Redesigning a Small Binder for an NAD(P)-Binding Domain, One Mutant at a Time

Our target is an NAD(P)-binding domain-containing protein from Hymenobacter, possibly one domain of a longer chain. Its sequence: MKIGIIGTGPVGGSLAKNLAALGHQVKVTNTRQPTELARKAQELGASPATLPDVVQDVDLVFIAVPFKVLAEFPKDLFRSLPPR

Our binder is a 65-residue miniprotein, and it starts as: MLVYSNKTGNFYTLEMRKRKGREPYAEIYDPNGKKIGEVEDPDESYILLDAAIAIDVYEEVVLNQ

The predicted pose of the binder on its target:
């Protein structure tokens, strides 16, 4: 299973680490701290990705950021709109 | 928490729960707010992984997509 994760806080980071430890392919992005993304991804065993890349070629995307942050994403990032 | 499936285009909602006398669990809701299941794990840190598997199974077995 290939997983994209938006957010590298406690929830998103723990998920990424657990999935990677089981051998899943995990991409992570961090919209608030892009300068440390590669280091955080390495610590988690995951691959760093941009916001557009984190949603490409994955089975599921976990959105581990507050809705206010999600509302700021490009409207065409997903094939469908997030629930309101 | 939201989970998006590229396979179906569906957004699922995960509602994390912790109740005394019960293992940590999450409720899973489909795009219309219908509860499609729960996942329970003694180790709270694995509930989101369990939820990912449950969604994948639901879409493959129930939705057949």
């Amino acid at each position: 299973m290939k997983i994209g994760i938006i957010g590298t806080g406690p929830v998103g980071g723990s998920l990424a680490k657990n999935l990677a430890a089981l051998g899943h392919q995990v991409k992570v992005t961090n919209t608030r701290q892009p300068t440390e993304l590669a280091r955080k991804a390495q610590e988690l065993g995951a691959s760093p990705a941009t916001l557009p890349d984190v949603v490409q070629d994955v089975d599921l995307v976990f959105i581990a950021v507050p809705f206010k942050v999600l509302a700021e994403f490009p409207k065409d990032l997903f094939r469908s709109l997030p629930p309101r | 928490m939201l989970v998006y499936s590229n396979k179906t285009g569906n957004f699922y909602t995960l509602e994390m729960r912790k109740r005394k006398g019960r293992e940590p669990y999450a409720e899973i809701y489909d795009p219309n707010g219908k509860k499609i299941g729960e996942v329970e794990d003694p180790d709270e840190s694995y509930i989101l992984l369990d939820a990912a598997i449950a969604i994948d199974v639901y879409e493959e077995v129930v939705l057949n997509q």

Everything here, structures and binding outcomes alike, comes out of a computer model; nothing has been measured.

Let's look at the site. The binder lays its first strand along a target strand, and the backbones of L2 and Y4 pair with target I63 and V61. Between them, V3 sits against target L60 and F62. Y4 also reaches target F78, and its side chain hydrogen-bonds to R79. From the second strand, F11 covers I63, F78 and the target's tail, S80 to P83. The loop between the strands, with N6 and G9, adds hydrogen bonds. On the other side, a binder helix places Y46, L48, L49 and A52 near target L15, N18, L19 and F62.

Each mutant is compared with the parent sequence, the best design so far. If a mutant is predicted to do better, its edits stay and it becomes the new parent.

1. The first mutant carries Y to L at position 4 and F to M at position 11. Engineered into the parent sequence, the pair is predicted to loosen binding greatly, so we set it aside. Y4 pairs with target V61 through its backbone, and its side chain touches V61 and F78 and hydrogen-bonds to R79. L4 keeps the backbone pairing but has no polar group for R79. At position 11, F covers I63, F78 and the tail, while M keeps only I63. The lost polar contact probably hurts, but two edits came together, so neither takes the blame alone.

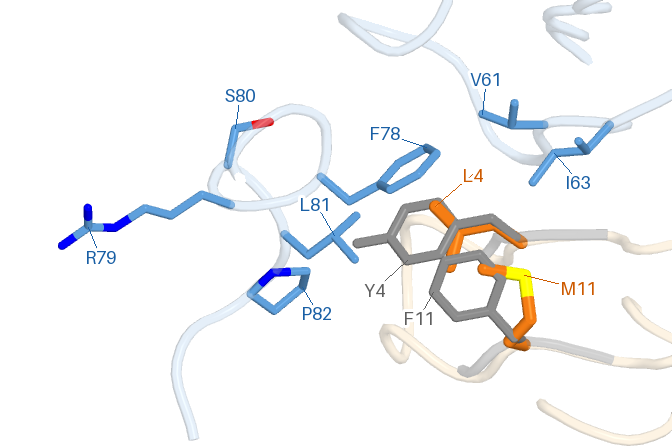
Y to L at position 4 and F to M at position 11, near target V61, F78, R79 and L81, with old side chains in gray, new ones in orange and target residues in blue. Each close-up shows one of several predicted models, with close polar atoms joined by dashes; the text counts only contacts that most of the models share.

2. Next, M to W at position 1 and S to D at position 5. This variant behaves in the model as a badly compromised binder, and the parent sequence stays. M1 rests against target V11 and A64; S5 only grazes D59, L60 and R79. The model gives no dependable placement for either new side chain, so the contacts can't tell us why.

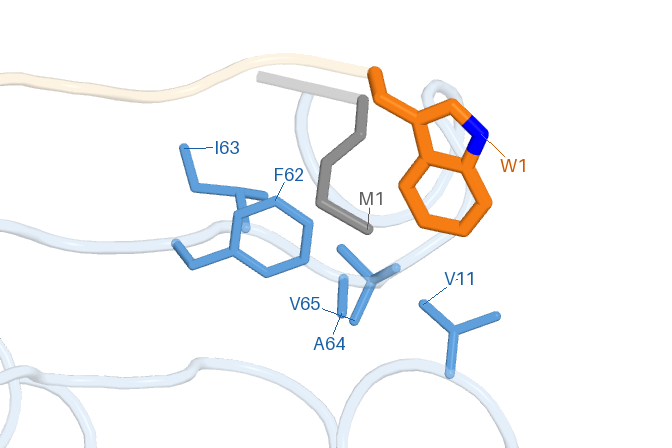
M to W at position 1, near target V11, F62 and A64.

3. Now the helix: Y to F at position 46 and I to V at position 53. In this mutant, the binder's predicted hold on the target is weaker, and the edits are dropped. Y46 sits against target N18, and F46 still does. Position 53 makes only light contact with target M1 before and after. Elsewhere, L2 loses P83 and F11 loses S80, but nothing at the edited positions explains the drop.

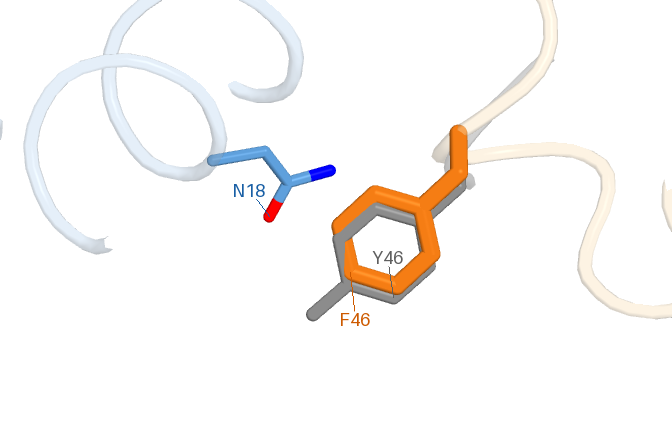
Y to F at position 46, beside target N18.

4. Back to the strand, with Y to F at position 4, plus L to V at position 48. With both in place, the binder is predicted to fall far short of the parent sequence, which we keep. F4 holds on to the backbone pairing with V61 and the contacts with V61 and F78. What goes is the side chain's hydrogen bonding to R79, because F has no hydroxyl. V48 still touches target L15 and F62, as L48 did. The missing hydroxyl is a likely factor, though position 48 changed too.

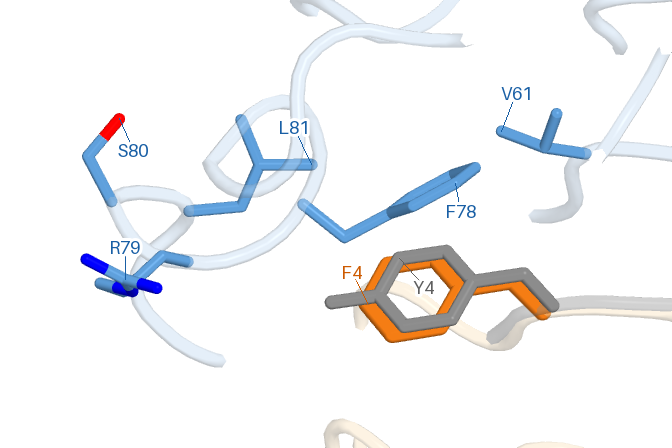
Y to F at position 4, near target V61, F78 and R79.

5. This mutant has V to Y at position 3 and S to K at position 5. The pair is predicted to be strongly unfavorable for binding, and it isn't carried forward. V3 is a small side chain against target L60 and F62, and S5 is at the edge near D59 and R79. Neither new residue gets a trustworthy placement. Y is much bulkier than V, so poor fit at position 3 is a reasonable guess, and no more than that.

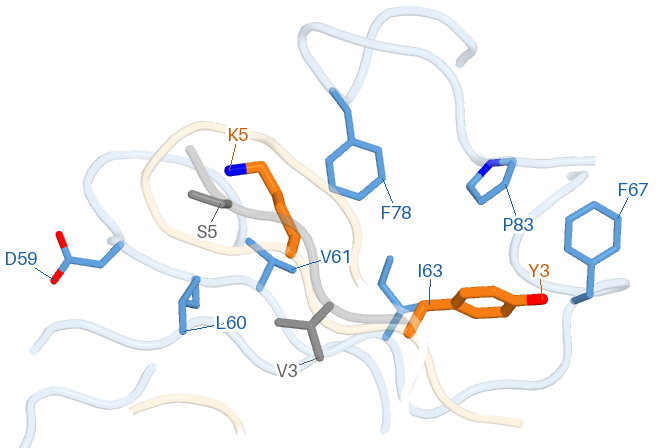
V to Y at position 3 and S to K at position 5, laid onto the earlier design's pose, near target D59, L60 and F78.

6. Here we have M to H at position 1 and Y to L at position 4. Engineered into the parent sequence, they are predicted to loosen binding greatly, so the parent is unchanged. M1 offers a greasy contact to target V11 and A64, and Y4 brings its R79 hydrogen bonds. The model can't settle where H1 or L4 goes. L does lack the polar group that Y uses at R79, which may contribute.

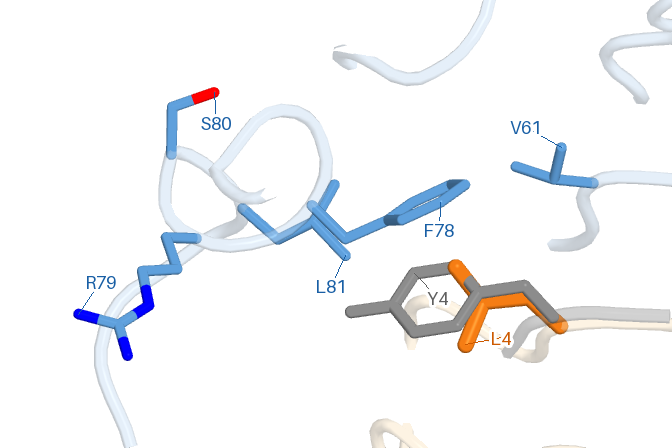
Y to L at position 4, near target V61, F78 and R79.

7. We move to the loop, with N to P at position 6, and to the helix, with L to V at position 49. This variant behaves in the model as an improved binder, and both edits are carried forward. The contacts alone wouldn't suggest it. N6 uses its side chain to hydrogen-bond to the backbones of target V55 and V58, and its own backbone to reach D59 and R79. P6 keeps only the backbone link to R79. V49 still rests against target L19, and I55 picks up L60. Perhaps the stiffness of proline suits this loop, but the two edits are not separated.

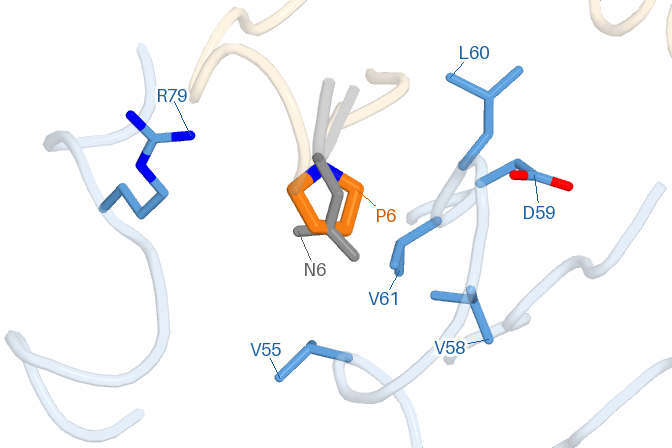
N to P at position 6, near target V55, V58, D59 and R79.

8. On the new parent, we try E to V at position 15 and Y to F at position 46. In this mutant, the predicted hold on the target is much weaker, and neither edit stays. E15 has no steady contact with the target, and nor does V15. F46 keeps the contacts Y46 makes with N18 and L22. Away from the edits, L2 and F11 lose P83, and G9 loses its backbone hydrogen bond to S80. Why that happens, the contacts don't say.

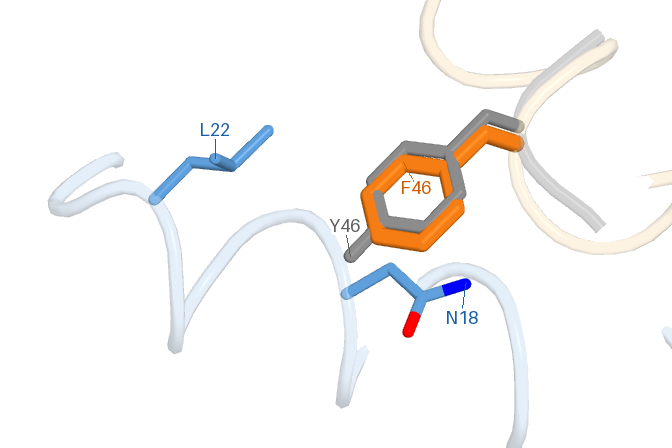
Y to F at position 46, near target N18 and L22.

9. Y to F at position 46 comes round again, now with D to N at position 50. With both in place, the binder is predicted to outbind the parent sequence, so both are kept. F46 stays on target N18 but gives up L22. Position 50 has no steady target contact, although the edit does remove a negative charge. The contacts don't explain the gain. Since the same edit at 46 sat in two weaker mutants with other partners, we can't hand it the credit here.

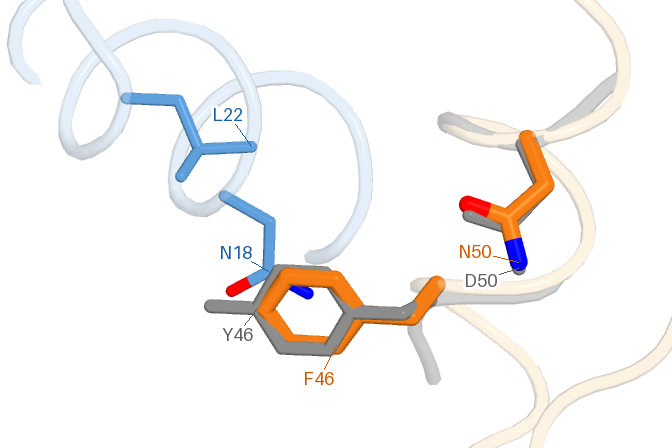
Y to F at position 46 and D to N at position 50, near target N18 and L22.

10. Two modest swaps now: V to I at position 3 and L to M at position 48. The pair is predicted to be unfavorable for binding, and the parent sequence stands. I3 keeps V3's neighbors, target L60 and F62. M48 keeps L15 and adds V11 and F62, while F46 regains L22. So there are more contacts and a worse prediction, which the contacts leave unexplained.

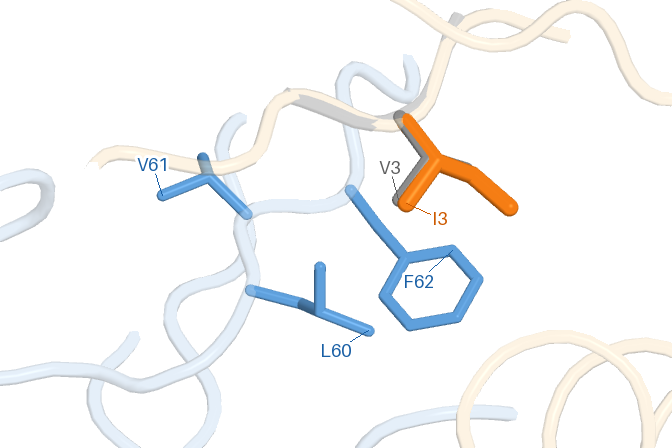
V to I at position 3, near target L60 and F62.

11. In the loop, K to R at position 7 and T to Y at position 8. Engineered into the parent sequence, these are predicted to loosen binding greatly, and they are dropped. K7 makes a backbone hydrogen bond to target R79, and T8 lightly touches the same residue. Both contacts vanish, along with the backbone hydrogen bonds from P6 and G9. R keeps the positive charge of K, so the bulk of Y8 may be what disturbs the loop, but that's an inference.

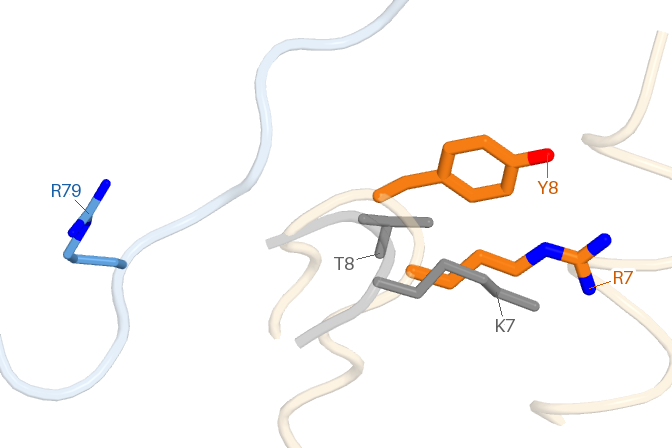
K to R at position 7 and T to Y at position 8, near target R79.

12. This one takes P to H at position 6 and F to G at position 46. The variant behaves in the model as a badly compromised binder, so P6 and F46 stay. H6 actually gains contacts: backbone pairing with target D59, a side-chain hydrogen bond to the backbone of P82, and touches on L81 and R84. But G46 has no side chain to set against N18, and only a faint contact remains. The hydrogen bonds from Y4 and K7 to R79 go as well. The empty spot at 46 is a plausible cost, not an isolated one.

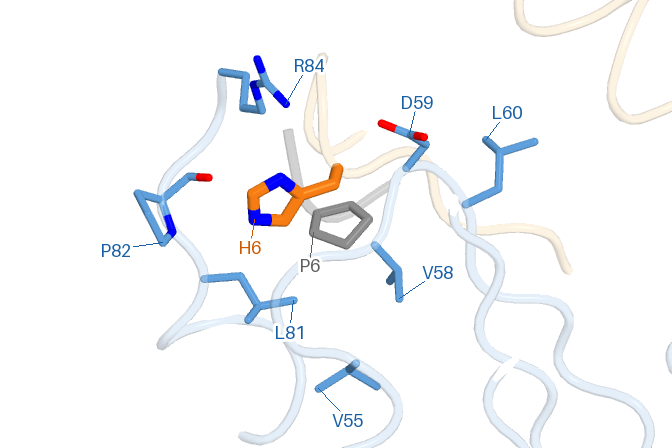
P to H at position 6, near target D59, L81, P82 and R84.

13. Y to L at position 4 returns, this time with F to W at position 11. In this mutant, the predicted hold on the target is much weaker, and the parent sequence remains. L4 pairs with V61 and touches F78 and L81, but again loses the R79 hydrogen bond. W11 is aromatic like F, yet it touches only I63 and F78 and leaves L81, P82 and P83 uncovered. Its larger size may fit less well there, though the change at position 4 clouds the picture.

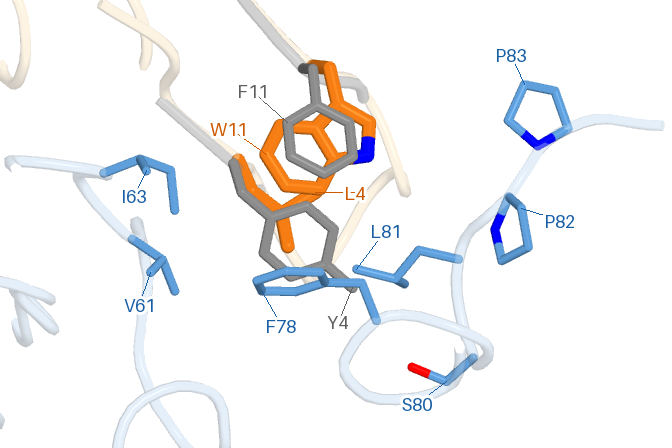
Y to L at position 4 and F to W at position 11, near target V61, F78, L81 and P83.

14. We combine Y to F at position 4 with V to P at position 49. With both in place, the binder is predicted to fall far short of the parent sequence, and both are rejected. F4 gains target L81 but loses the hydrogen bond to R79's backbone. P49 touches L15, L19 and L22, where V49 touches only L19. Still, proline tends to disrupt helices, and position 49 is in one, which could outweigh the added contact.

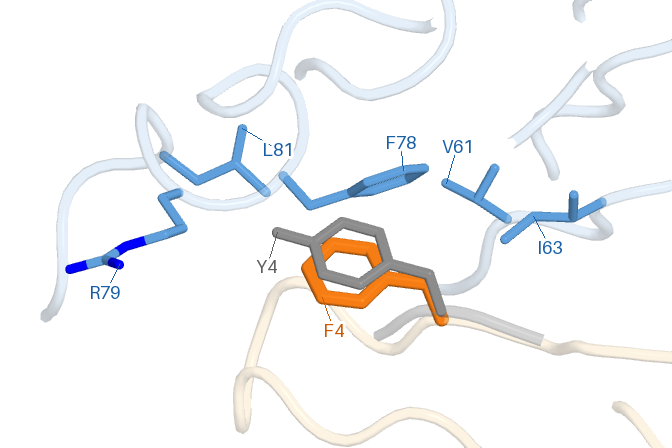
Y to F at position 4, near target V61, F78, R79 and L81.

15. Bigger side chains now: L to Y at position 2 and A to L at position 52. The pair is predicted to be unfavorable for binding, and we don't keep it. Y2 holds the backbone pairing with I63 and adds F67, L70 and a side-chain hydrogen bond to the backbone of P83. L52 trades target F62 for I3, L15, L19 and L60. M1 loses A64. With so much gained, the contact list doesn't account for the result.

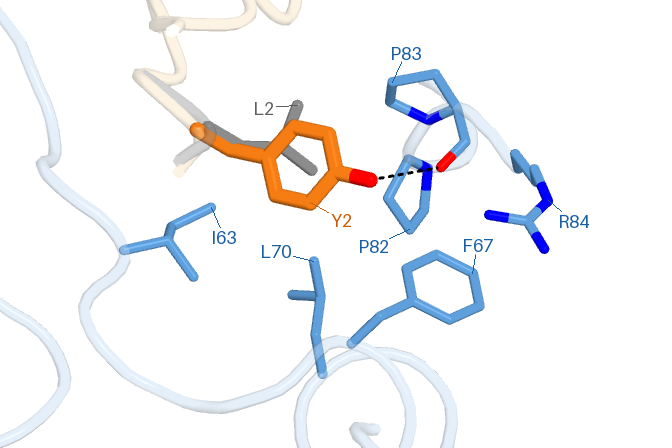
L to Y at position 2, near target I63, F67, L70 and P83.

16. P to K at position 6 joins F to M at position 11. Engineered into the parent sequence, they are predicted to loosen binding greatly, so the parent is unchanged. K6 looks promising on paper: it pairs with D59 through the backbone, and its side chain hydrogen-bonds to the backbone of V55. Meanwhile M11 keeps I63 and F78 but loses L81, P82 and P83. The flexible M probably replaces the flat ring of F poorly, although K6 may share the cost.

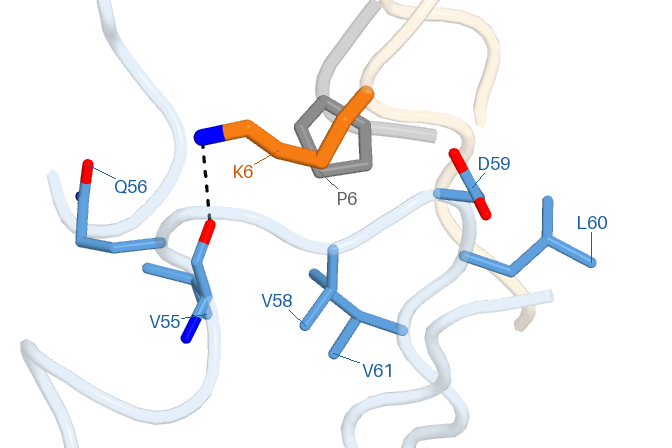
P to K at position 6, near target V55, V58 and D59.

17. Now Y to F at position 4 together with F to M at position 11. This variant behaves in the model as a badly compromised binder, and neither edit survives. F4 keeps V61 and F78 and adds L81, but its side chain can't hydrogen-bond to R79. M11 again drops the tail contacts at L81, P82 and P83. The lost hydroxyl is a likely contributor, and the split between the two positions stays unknown.

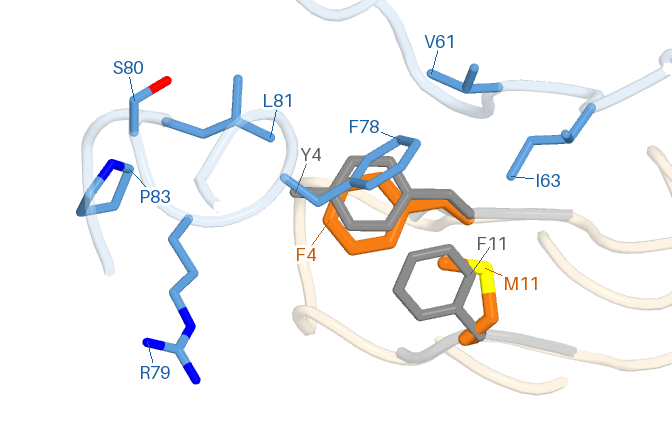
Y to F at position 4 and F to M at position 11, near target V61, F78, R79 and L81.

18. Position 3 again, V to Y, with D to E at position 56. In this mutant, the predicted hold on the target is much weaker, and V3 and D56 are retained. This time Y3 is placed, touching target L60, V61 and F62. E56 keeps M1 and adds L60, but it brings its negative charge close to target D59. That repulsion may hurt; so may the bulk at position 3, and we can't separate them.

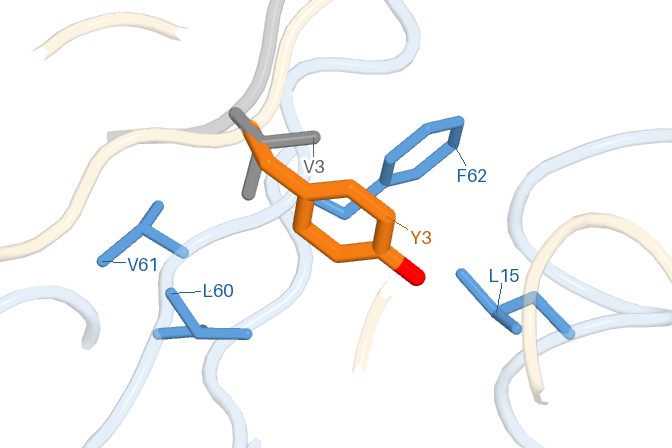
V to Y at position 3, near target L60, V61 and F62.

19. L to Y at position 2 meets Y to F at position 4. With both in place, the binder is predicted to fall far short of the parent sequence, which stays as it is. Both positions keep their backbone pairing with I63 and V61. Y2 gains L70 but loses P83. F4 gains L81 but loses the hydrogen bond to R79, and the backbone hydrogen bonds from P6, K7 and G9 go too. The absent hydroxyl fits the loss at R79, but the edits came as a pair.

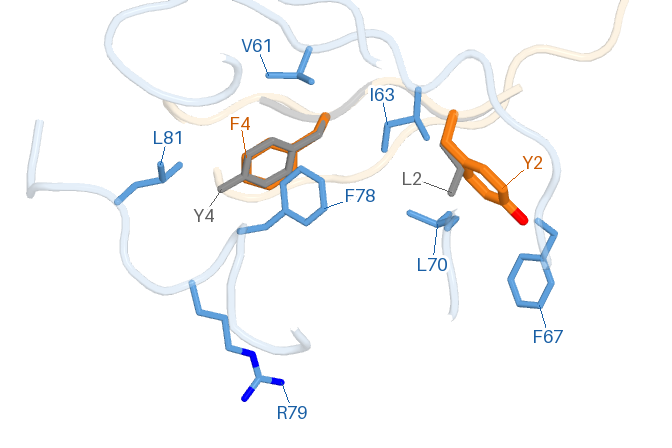
L to Y at position 2 and Y to F at position 4, near target V61, I63, L70 and R79.

That leaves the parent from the ninth mutant as the best design overall. It carries N to P at 6, L to V at 49, Y to F at 46 and D to N at 50, and it is predicted to bind far better than the start. Its sequence: MLVYSPKTGNFYTLEMRKRKGREPYAEIYDPNGKKIGEVEDPDESFILVNAAIAIDVYEEVVLNQ

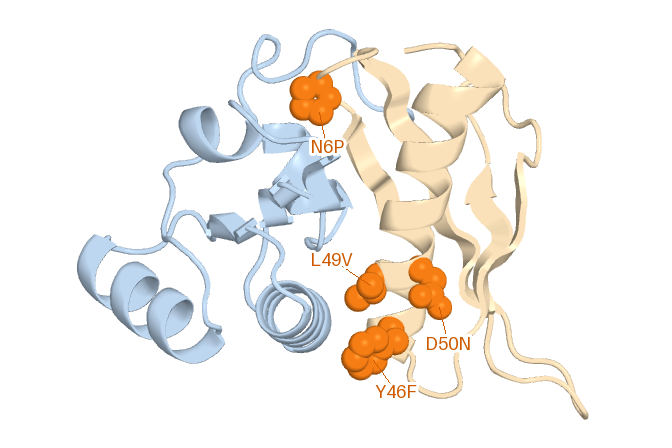
The whole final complex, with the target in pale blue, the binder in pale orange and the side chains that differ from the start as orange spheres.

So what does this target want from a binder? The predictions favor a first strand that pairs with target V61 and I63 and keeps Y at position 4. Every mutant that lost that Y, to F or to L, fares far worse, and wherever the new residue is placed, the side-chain hydrogen bond to R79 is gone. Each had a second edit, so the case is consistent rather than proven. Position 3 favors a compact, greasy V against L60 and F62: I came with a setback and Y with large ones. L at 2 and M at 1 also look worth keeping, with the same caution about partners.

At position 11, the predictions favor F, an aromatic side chain that covers I63, F78 and the target's tail. M and W both cover less of it. In the loop, P at 6 came in with a gain, while H and K came with large losses despite new contacts near D59. K7, T8 and G9 are best left to keep the loop close to R79 and S80.

On the helix, the site takes modest greasy side chains: F at 46 by N18, L at 48 by L15, V at 49 by L19 and A at 52 by F62. The predictions give reason to avoid proline at 49, an empty position at 46 and extra negative reach near D59. And more contacts don't guarantee a better prediction: several mutants gained them and still lost ground.